# Fitting a helical minibinder to a HIT-like protein

A protein surface that mixes hydrocarbon with charged groups and exposed backbone poses an awkward problem. A binder gains by covering the greasy parts, but every polar group it takes out of water carries a cost unless it finds a new partner. The site considered here, on a HIT-like protein from Planctomycetota, was such a mixture, made of several loops and a short stretch of helix.

Target sequence: MANIHDDNCIFCKIIAGEIPCHKIFEDEHVLAFLDIGPIAKGHALIIPKYHASEITELPSDFSAACGRVLPKISTAIQTVTECPAFNVLQNNGALSGQAVMHVHFHIIPRYTTETGLKYNWTPGQLSSDFALELRDKIIAKLS

Starting sequence of the 63-residue minibinder: GLEERFASVRSRAERAIRDGDVEAMSAAIREIFRLNAENPGNKPYTRRLIRLFKRLFKADEAQ

Each variant carried a single substitution and was compared with the baseline, meaning the best design up to that point. All structures and changes in binding were predicted by computation, and none was measured.

## The aromatic residues of helices 2 and 3

The first variant carried Phe33Ile, in the binder's second helix. The starting design could not be placed reliably on the target, so the partners of Phe33 were unknown. Predicted affinity stayed about the same. The variant's position was also uncertain, leaving no contacts to interpret, and the starting design remained the baseline.

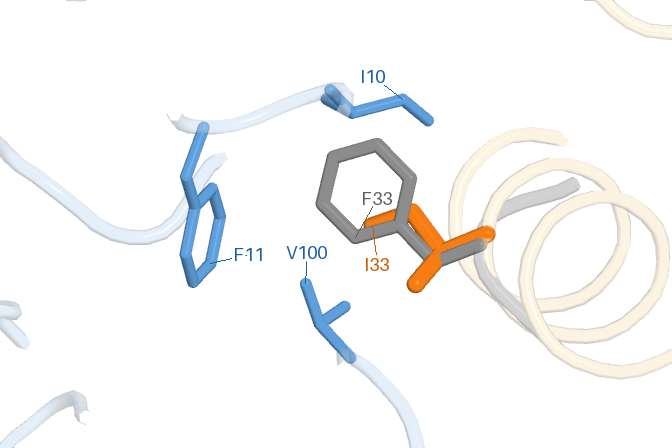
Phe33Ile near target Ile10, Phe11 and Val100, with the old side chain in gray, the new one in orange and the target's residues in blue. Here and below, any dashes link polar atoms that lie close in one sampled model; the description keeps to bonds found in a majority of the models.

In helix 3, Phe57Gln exchanged another ring of unknown contacts for a polar amide. Predicted affinity fell. No trustworthy placement emerged, so the idea that useful hydrophobic surface had been lost rested on chemistry alone.

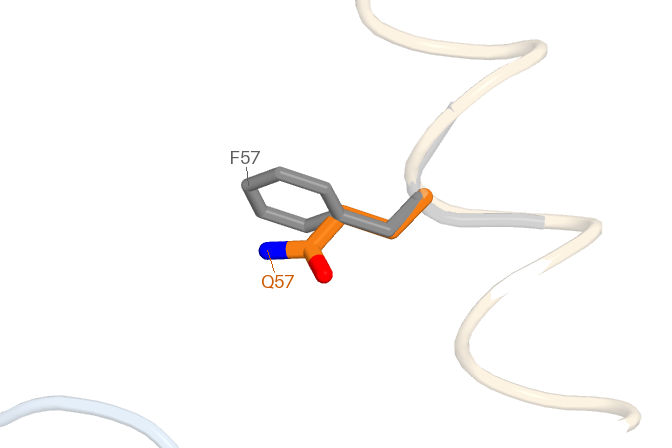
Phe57Gln, with the old binder laid onto the new pose and no target residue close enough to be drawn.

Phe57Met replaced the same ring with a flexible side chain that was still nonpolar. This also lowered predicted affinity, and the binding mode remained unresolved. The result suggested that greasiness alone was not enough at this position.

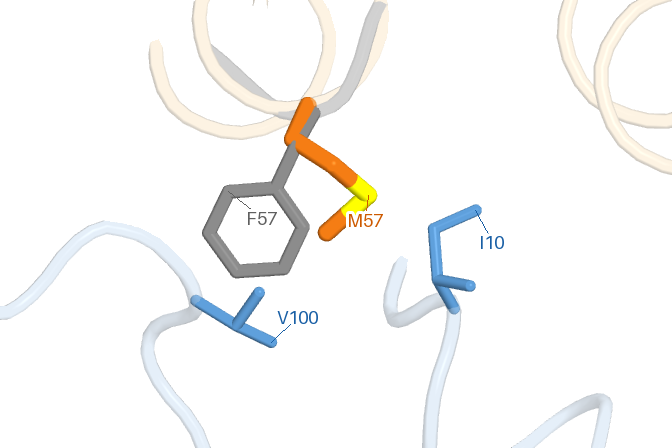
Phe57Met with target Ile10 and Val100, the old binder laid onto the new pose.

Phe57His kept a flat ring there, although a smaller and more polar one. Again predicted affinity fell, with no dependable geometry to inspect. Phenylalanine seemed to offer a combination of size, shape and hydrophobicity that none of these replacements matched.

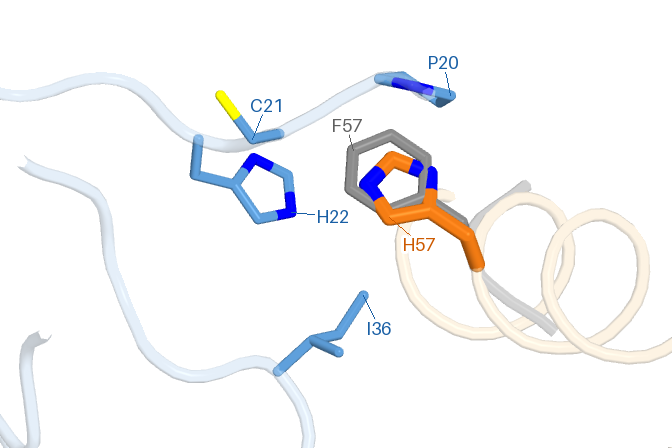
Phe57His beside target Pro20, Cys21, His22 and Ile36.

One helical turn away, Phe53Tyr added a hydroxyl to a ring whose partners were likewise undefined. Predicted affinity rose, and the variant became the baseline. The binder now took up a well-defined position, with Tyr53 lying against target Ile19 and Ile36 and forming a hydrogen bond to the backbone of target Pro20. Tyrosine can cover hydrocarbon while satisfying a backbone group, which may have helped settle this particular design, although there was no reliable earlier structure for comparison.

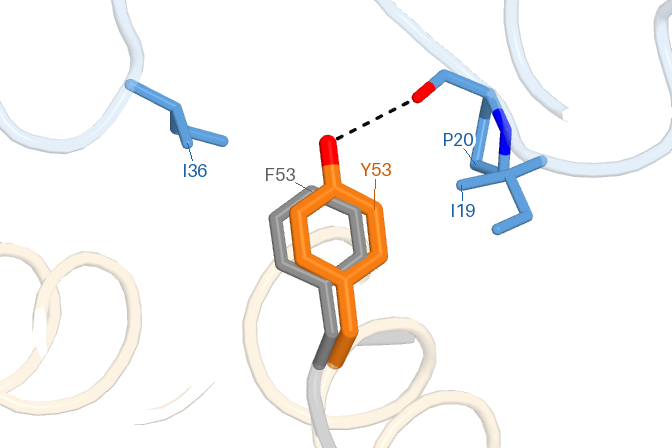
Phe53Tyr among target Ile19, Pro20 and Ile36.

In the new baseline, binder Phe57 rested against target Pro20, Cys21, His22 and Ile36. Phe57Leu put a shorter, branched hydrocarbon in its place. The fall in predicted affinity was steep, and the complex lost its well-defined arrangement. A broad ring probably covered this stretch of loop in a way that leucine could not, in keeping with the other replacements of Phe57.

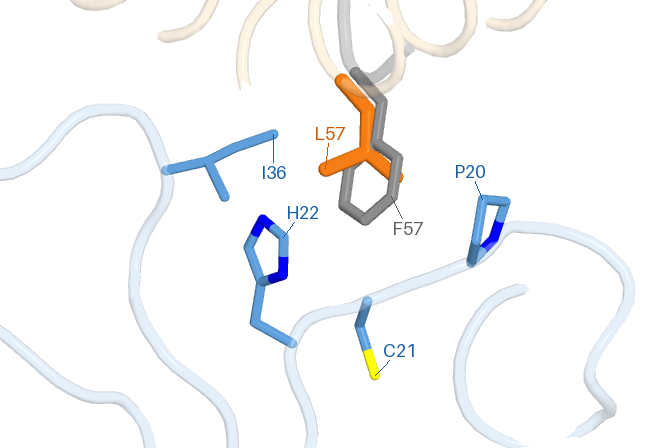
Phe57Leu facing target Pro20, Cys21, His22 and Ile36.

## Helix 2 and the surface around target Ile10

Binder Asn36 made a hydrogen bond to the backbone of target Asn8 and touched target Ile10. Asn36Tyr, which introduced a much larger side chain with a polar tip, raised predicted affinity and was carried forward. Tyr36 kept both interactions and also leaned against Asn8, so the likely benefit was added coverage with the backbone still satisfied.

The wider interface shifted as well. Binder Lys54 gained a hydrogen bond to the backbone of target Glu18, while binder Ser26, Phe33 and Glu61 lost contact with target Gly37, Val100 and His22, respectively.

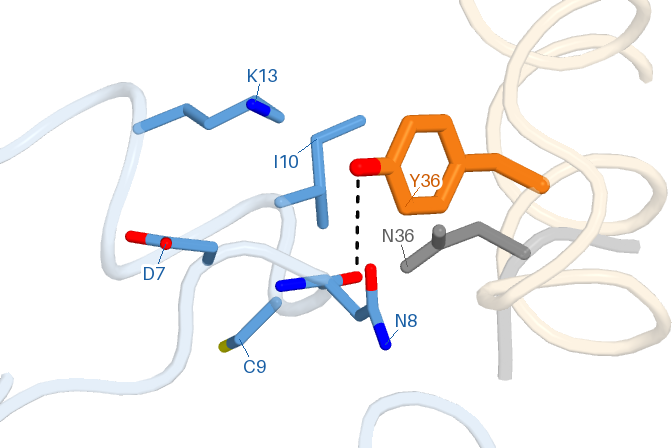
Asn36Tyr alongside target Asp7, Asn8, Cys9, Ile10 and Lys13.

Next door, Ala37Leu enlarged a binder residue that only grazed target Ala99. Predicted affinity rose sharply, making this the next baseline. Leu37 reached target Ile10 and Val100, presumably filling a hydrophobic space that the methyl group of alanine had left open. Binder Tyr36 also gained contact with target Lys13. The hydrogen bond from binder Lys54 to target Glu18 disappeared, but any cost was evidently outweighed.

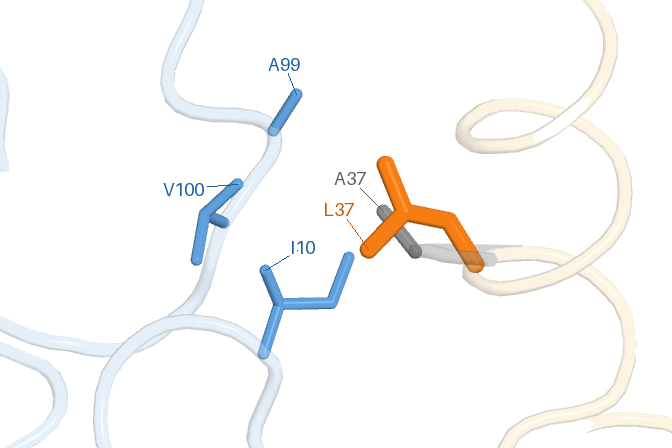
Ala37Leu near target Ile10, Ala99 and Val100.

## Helix 3 opposite target Lys13 and Ile19

Binder Ile50 sat against target Lys13 and Ile19, and Ile50Gln offered these neighbors an amide in place of branched hydrocarbon. Predicted affinity dropped a long way. Gln50 did form a hydrogen bond to Lys13 and stayed in touch with Ile19, and binder Lys54 regained its bond to the target Glu18 backbone. However, binder Tyr36 no longer lay against target Asn8, and binder Leu37 lost target Ile10. Much of a lysine side chain is hydrocarbon, and a hydrogen bond made in competition with water was probably a poor exchange for nonpolar contact with it.

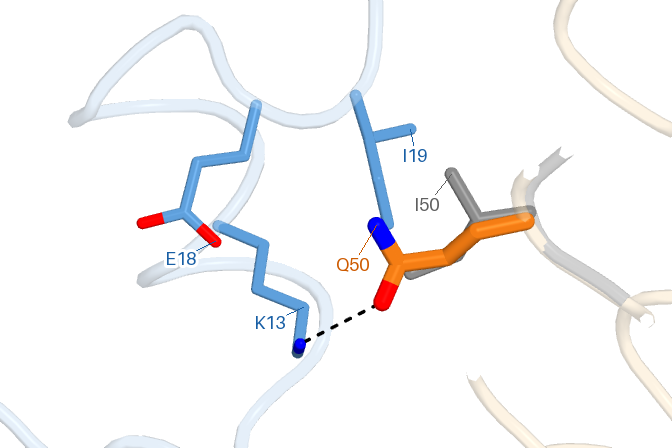
Ile50Gln opposite target Lys13, Glu18 and Ile19.

Ile50Leu presented the same neighbors with an isomer, changing only the branching. Predicted affinity fell, though less severely. Leu50 still met both Lys13 and Ile19, but binder Tyr36 parted from target Lys13 and binder Leu37 from target Ile10. Binder Lys54 moved from target Pro20 to Ile19 and bonded to the Glu18 backbone. The shape of isoleucine apparently helped seat the surrounding side chains, and Ile50 was retained.

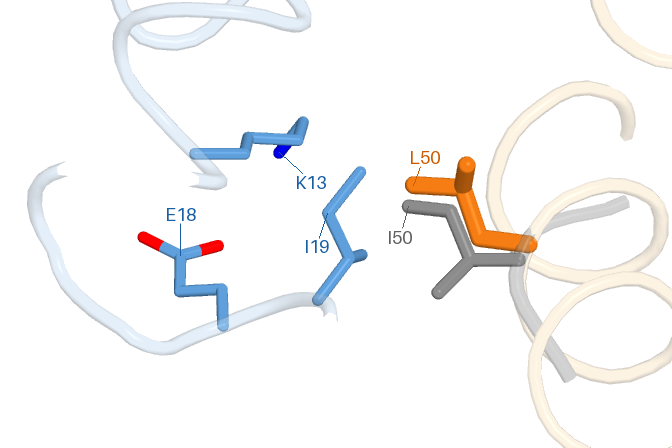
Ile50Leu with target Lys13, Glu18 and Ile19.

## Helix 2 along target Val100 and Ile36

Leu37Phe put an aromatic ring where the binder's leucine touched target Ile10 and Val100. A large fall in predicted affinity followed. Phe37 touched the same residues, so the contacts did not explain the loss. The wider, more rigid side chain may simply have fitted the space poorly.

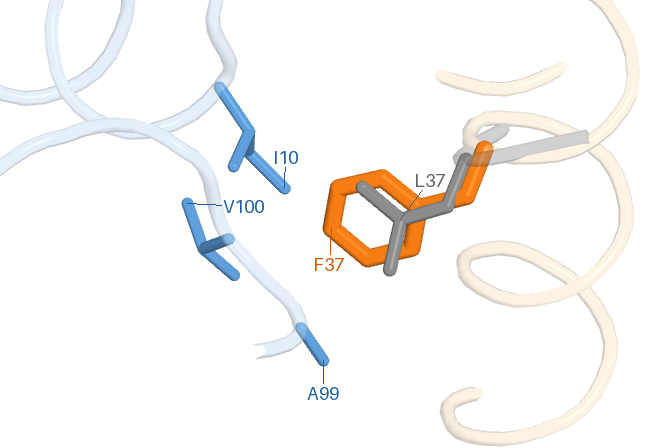
Leu37Phe beside target Ile10, Ala99 and Val100.

Two turns earlier in the helix, binder Ile29 contacted target Ile36. Ile29Met made that side chain longer and unbranched. Predicted affinity rose, and the substitution joined the baseline. Met29 itself only brushed Ile36, but binder Arg30 now lay against that residue, and binder Phe33 gained target Phe11 and Val100, while binder Leu37 lost target Ile10. The benefit may have been indirect, with a flexible side chain letting the helix settle differently, though it could not be assigned to any one new contact.

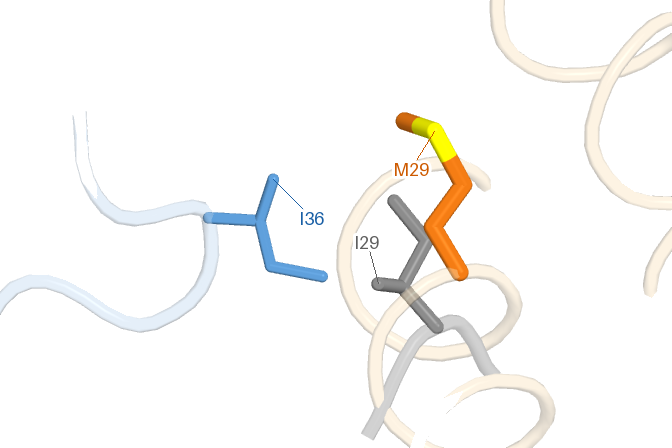
Ile29Met next to target Ile36.

Leu37Phe was then made in the Met29 background, where the leucine rested on target Val100 alone. Once more, predicted affinity fell heavily. The ring kept the Val100 contact, while binder Phe33 lost target Phe11 and Val100. Similar outcomes in both backgrounds pointed to a limit on size or shape at position 37.

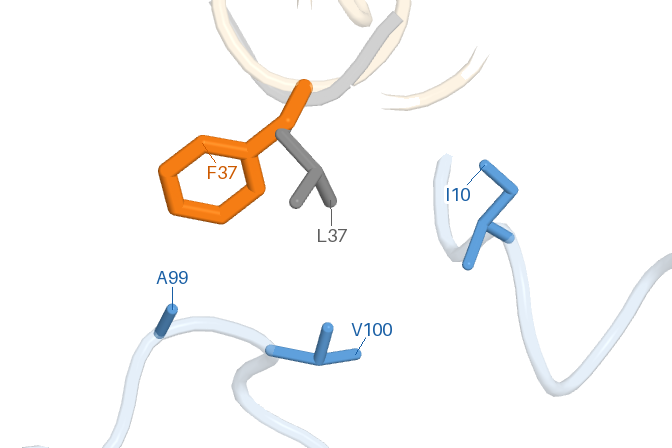
Leu37Phe in the Met29 background, with target Ile10, Ala99 and Val100.

## Helix 3 over target Ile19, Pro20 and Ile36

Tyr53Phe removed the hydroxyl introduced earlier. In this baseline, binder Tyr53 lay against target Ile19, Pro20 and Ile36, without its former backbone hydrogen bond. Predicted affinity was essentially unchanged, and the baseline kept its tyrosine. Phe53 covered the same residues, although binder Phe33 lost target Phe11 and Val100. Whatever the hydroxyl had contributed earlier, the ring appeared sufficient once helix 2 had been altered.

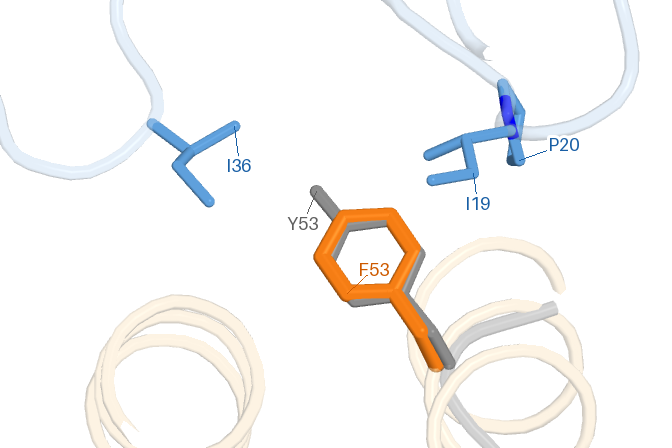
Tyr53Phe over target Ile19, Pro20 and Ile36.

Tyr53Arg replaced the ring on that same patch with a long, positively charged side chain. It brought predicted affinity down sharply. Arg53 retained only target Ile19, while binder Arg30 lost target Ile36 and binder Phe33 lost both Phe11 and Ile36. The likely explanation was the loss of a broad nonpolar face, compounded by the cost of holding a charge near hydrocarbon.

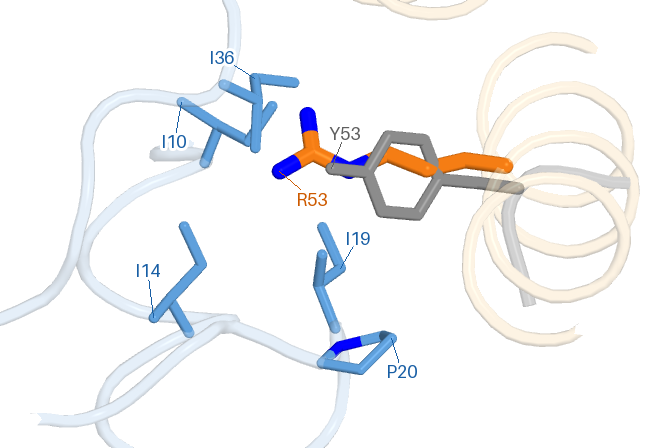
Tyr53Arg among target Ile10, Ile14, Ile19, Pro20 and Ile36.

## The connecting loop and its flanking helices

Gly41Gln added a side chain in the loop between binder helices 2 and 3, where glycine made only glancing contact with target Asn8. There was no appreciable change in predicted affinity, and the substitution was not kept. Gln41 also just skimmed Asn8 and probably remained mostly in water.

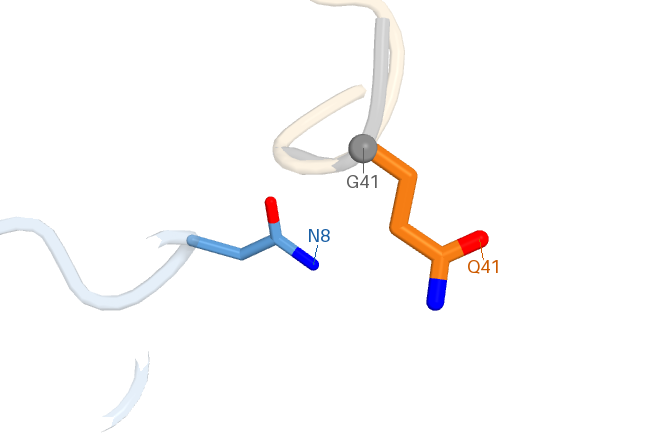
Gly41Gln near target Asn8.

Back in helix 3, Ile50His placed a polar ring where isoleucine met target Lys13 and Ile19. Predicted affinity fell by a wide margin. His50 touched target Glu18 and Ile19 and formed a hydrogen bond to the Glu18 backbone, but it left Lys13. As with glutamine, a new hydrogen bond seemed unable to compensate for losing a well-fitted aliphatic side chain.

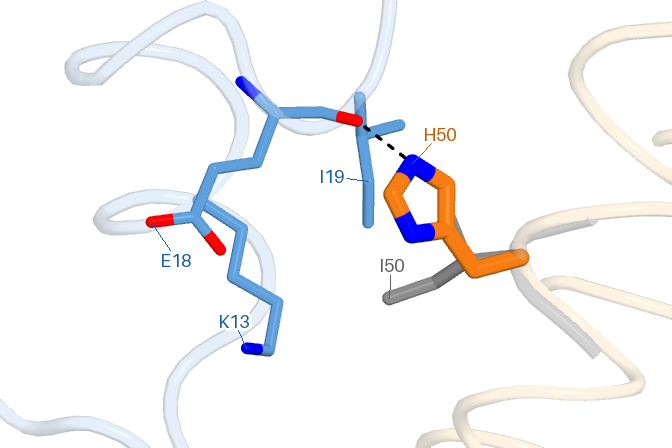
Ile50His facing target Lys13, Glu18 and Ile19.

In helix 2, Phe33Ile was repeated, now with the binder's ring in contact with target Ile10, Phe11, Ile36 and Val100. Predicted affinity held roughly level, as it had in the starting design, and Phe33 stayed. Ile33 reached only Ile10, and binder Arg30 lost target Ile36. The contacts did not account for this tolerance, a reminder that a side chain can touch a broad area without being essential.

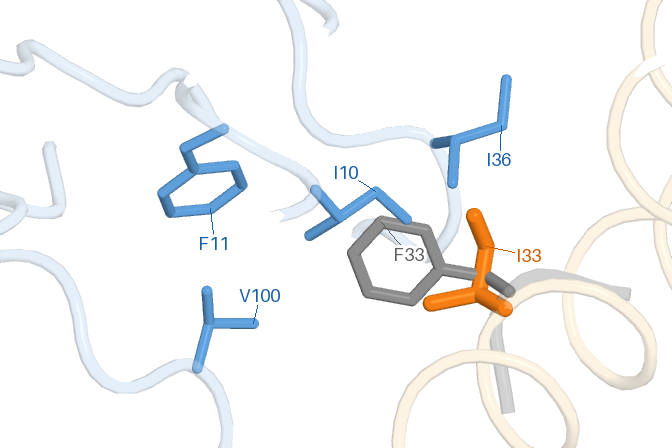
Phe33Ile with target Ile10, Phe11, Ile36 and Val100.

## The interface as a whole

The best design was Ile29Met/Asn36Tyr/Ala37Leu/Phe53Tyr. Its predicted affinity was far above that of the starting design, and its interface was modelled with confidence.

Final sequence: GLEERFASVRSRAERAIRDGDVEAMSAAMREIFRLYLENPGNKPYTRRLIRLYKRLFKADEAQ

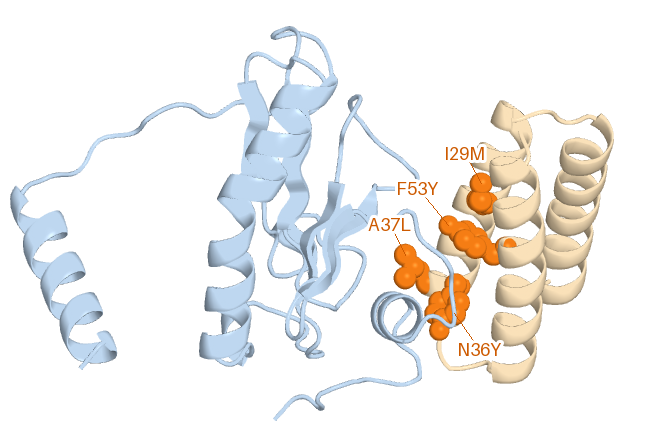
The whole final complex, with the target in pale blue, the binder in pale orange and the side chains that differ from the start as orange spheres.

The predictions favored a binder that covered the site's nonpolar patches with closely fitted side chains from two helices. On helix 3, that meant isoleucine at position 50 against target Lys13 and Ile19, an aromatic ring at 53 over target Ile19, Pro20 and Ile36, and phenylalanine at 57 along target Pro20, Cys21 and His22. Tyrosine at 53 helped in the starting background, but phenylalanine served about as well later.

On helix 2, they favored tyrosine at 36, bonded to the backbone of target Asn8 while touching Ile10 and Lys13, and leucine at 37 against target Val100, where alanine seemed too small and phenylalanine too bulky. Methionine was preferred to isoleucine at 29 despite making little direct contact. Positions 33 and 41 tolerated the replacements tried. Binder Arg30 lay against target Ile36 and Gly37, and binder Lys43 formed a salt bridge with target Asp7, but neither position was varied, so their contributions remained unknown.

The changes to avoid, according to these predictions, were giving up the phenyl ring at 57, putting one at 37, bringing arginine to 53, and trading the fit of Ile50 for a different branching pattern or for a polar side chain, even one that made a hydrogen bond.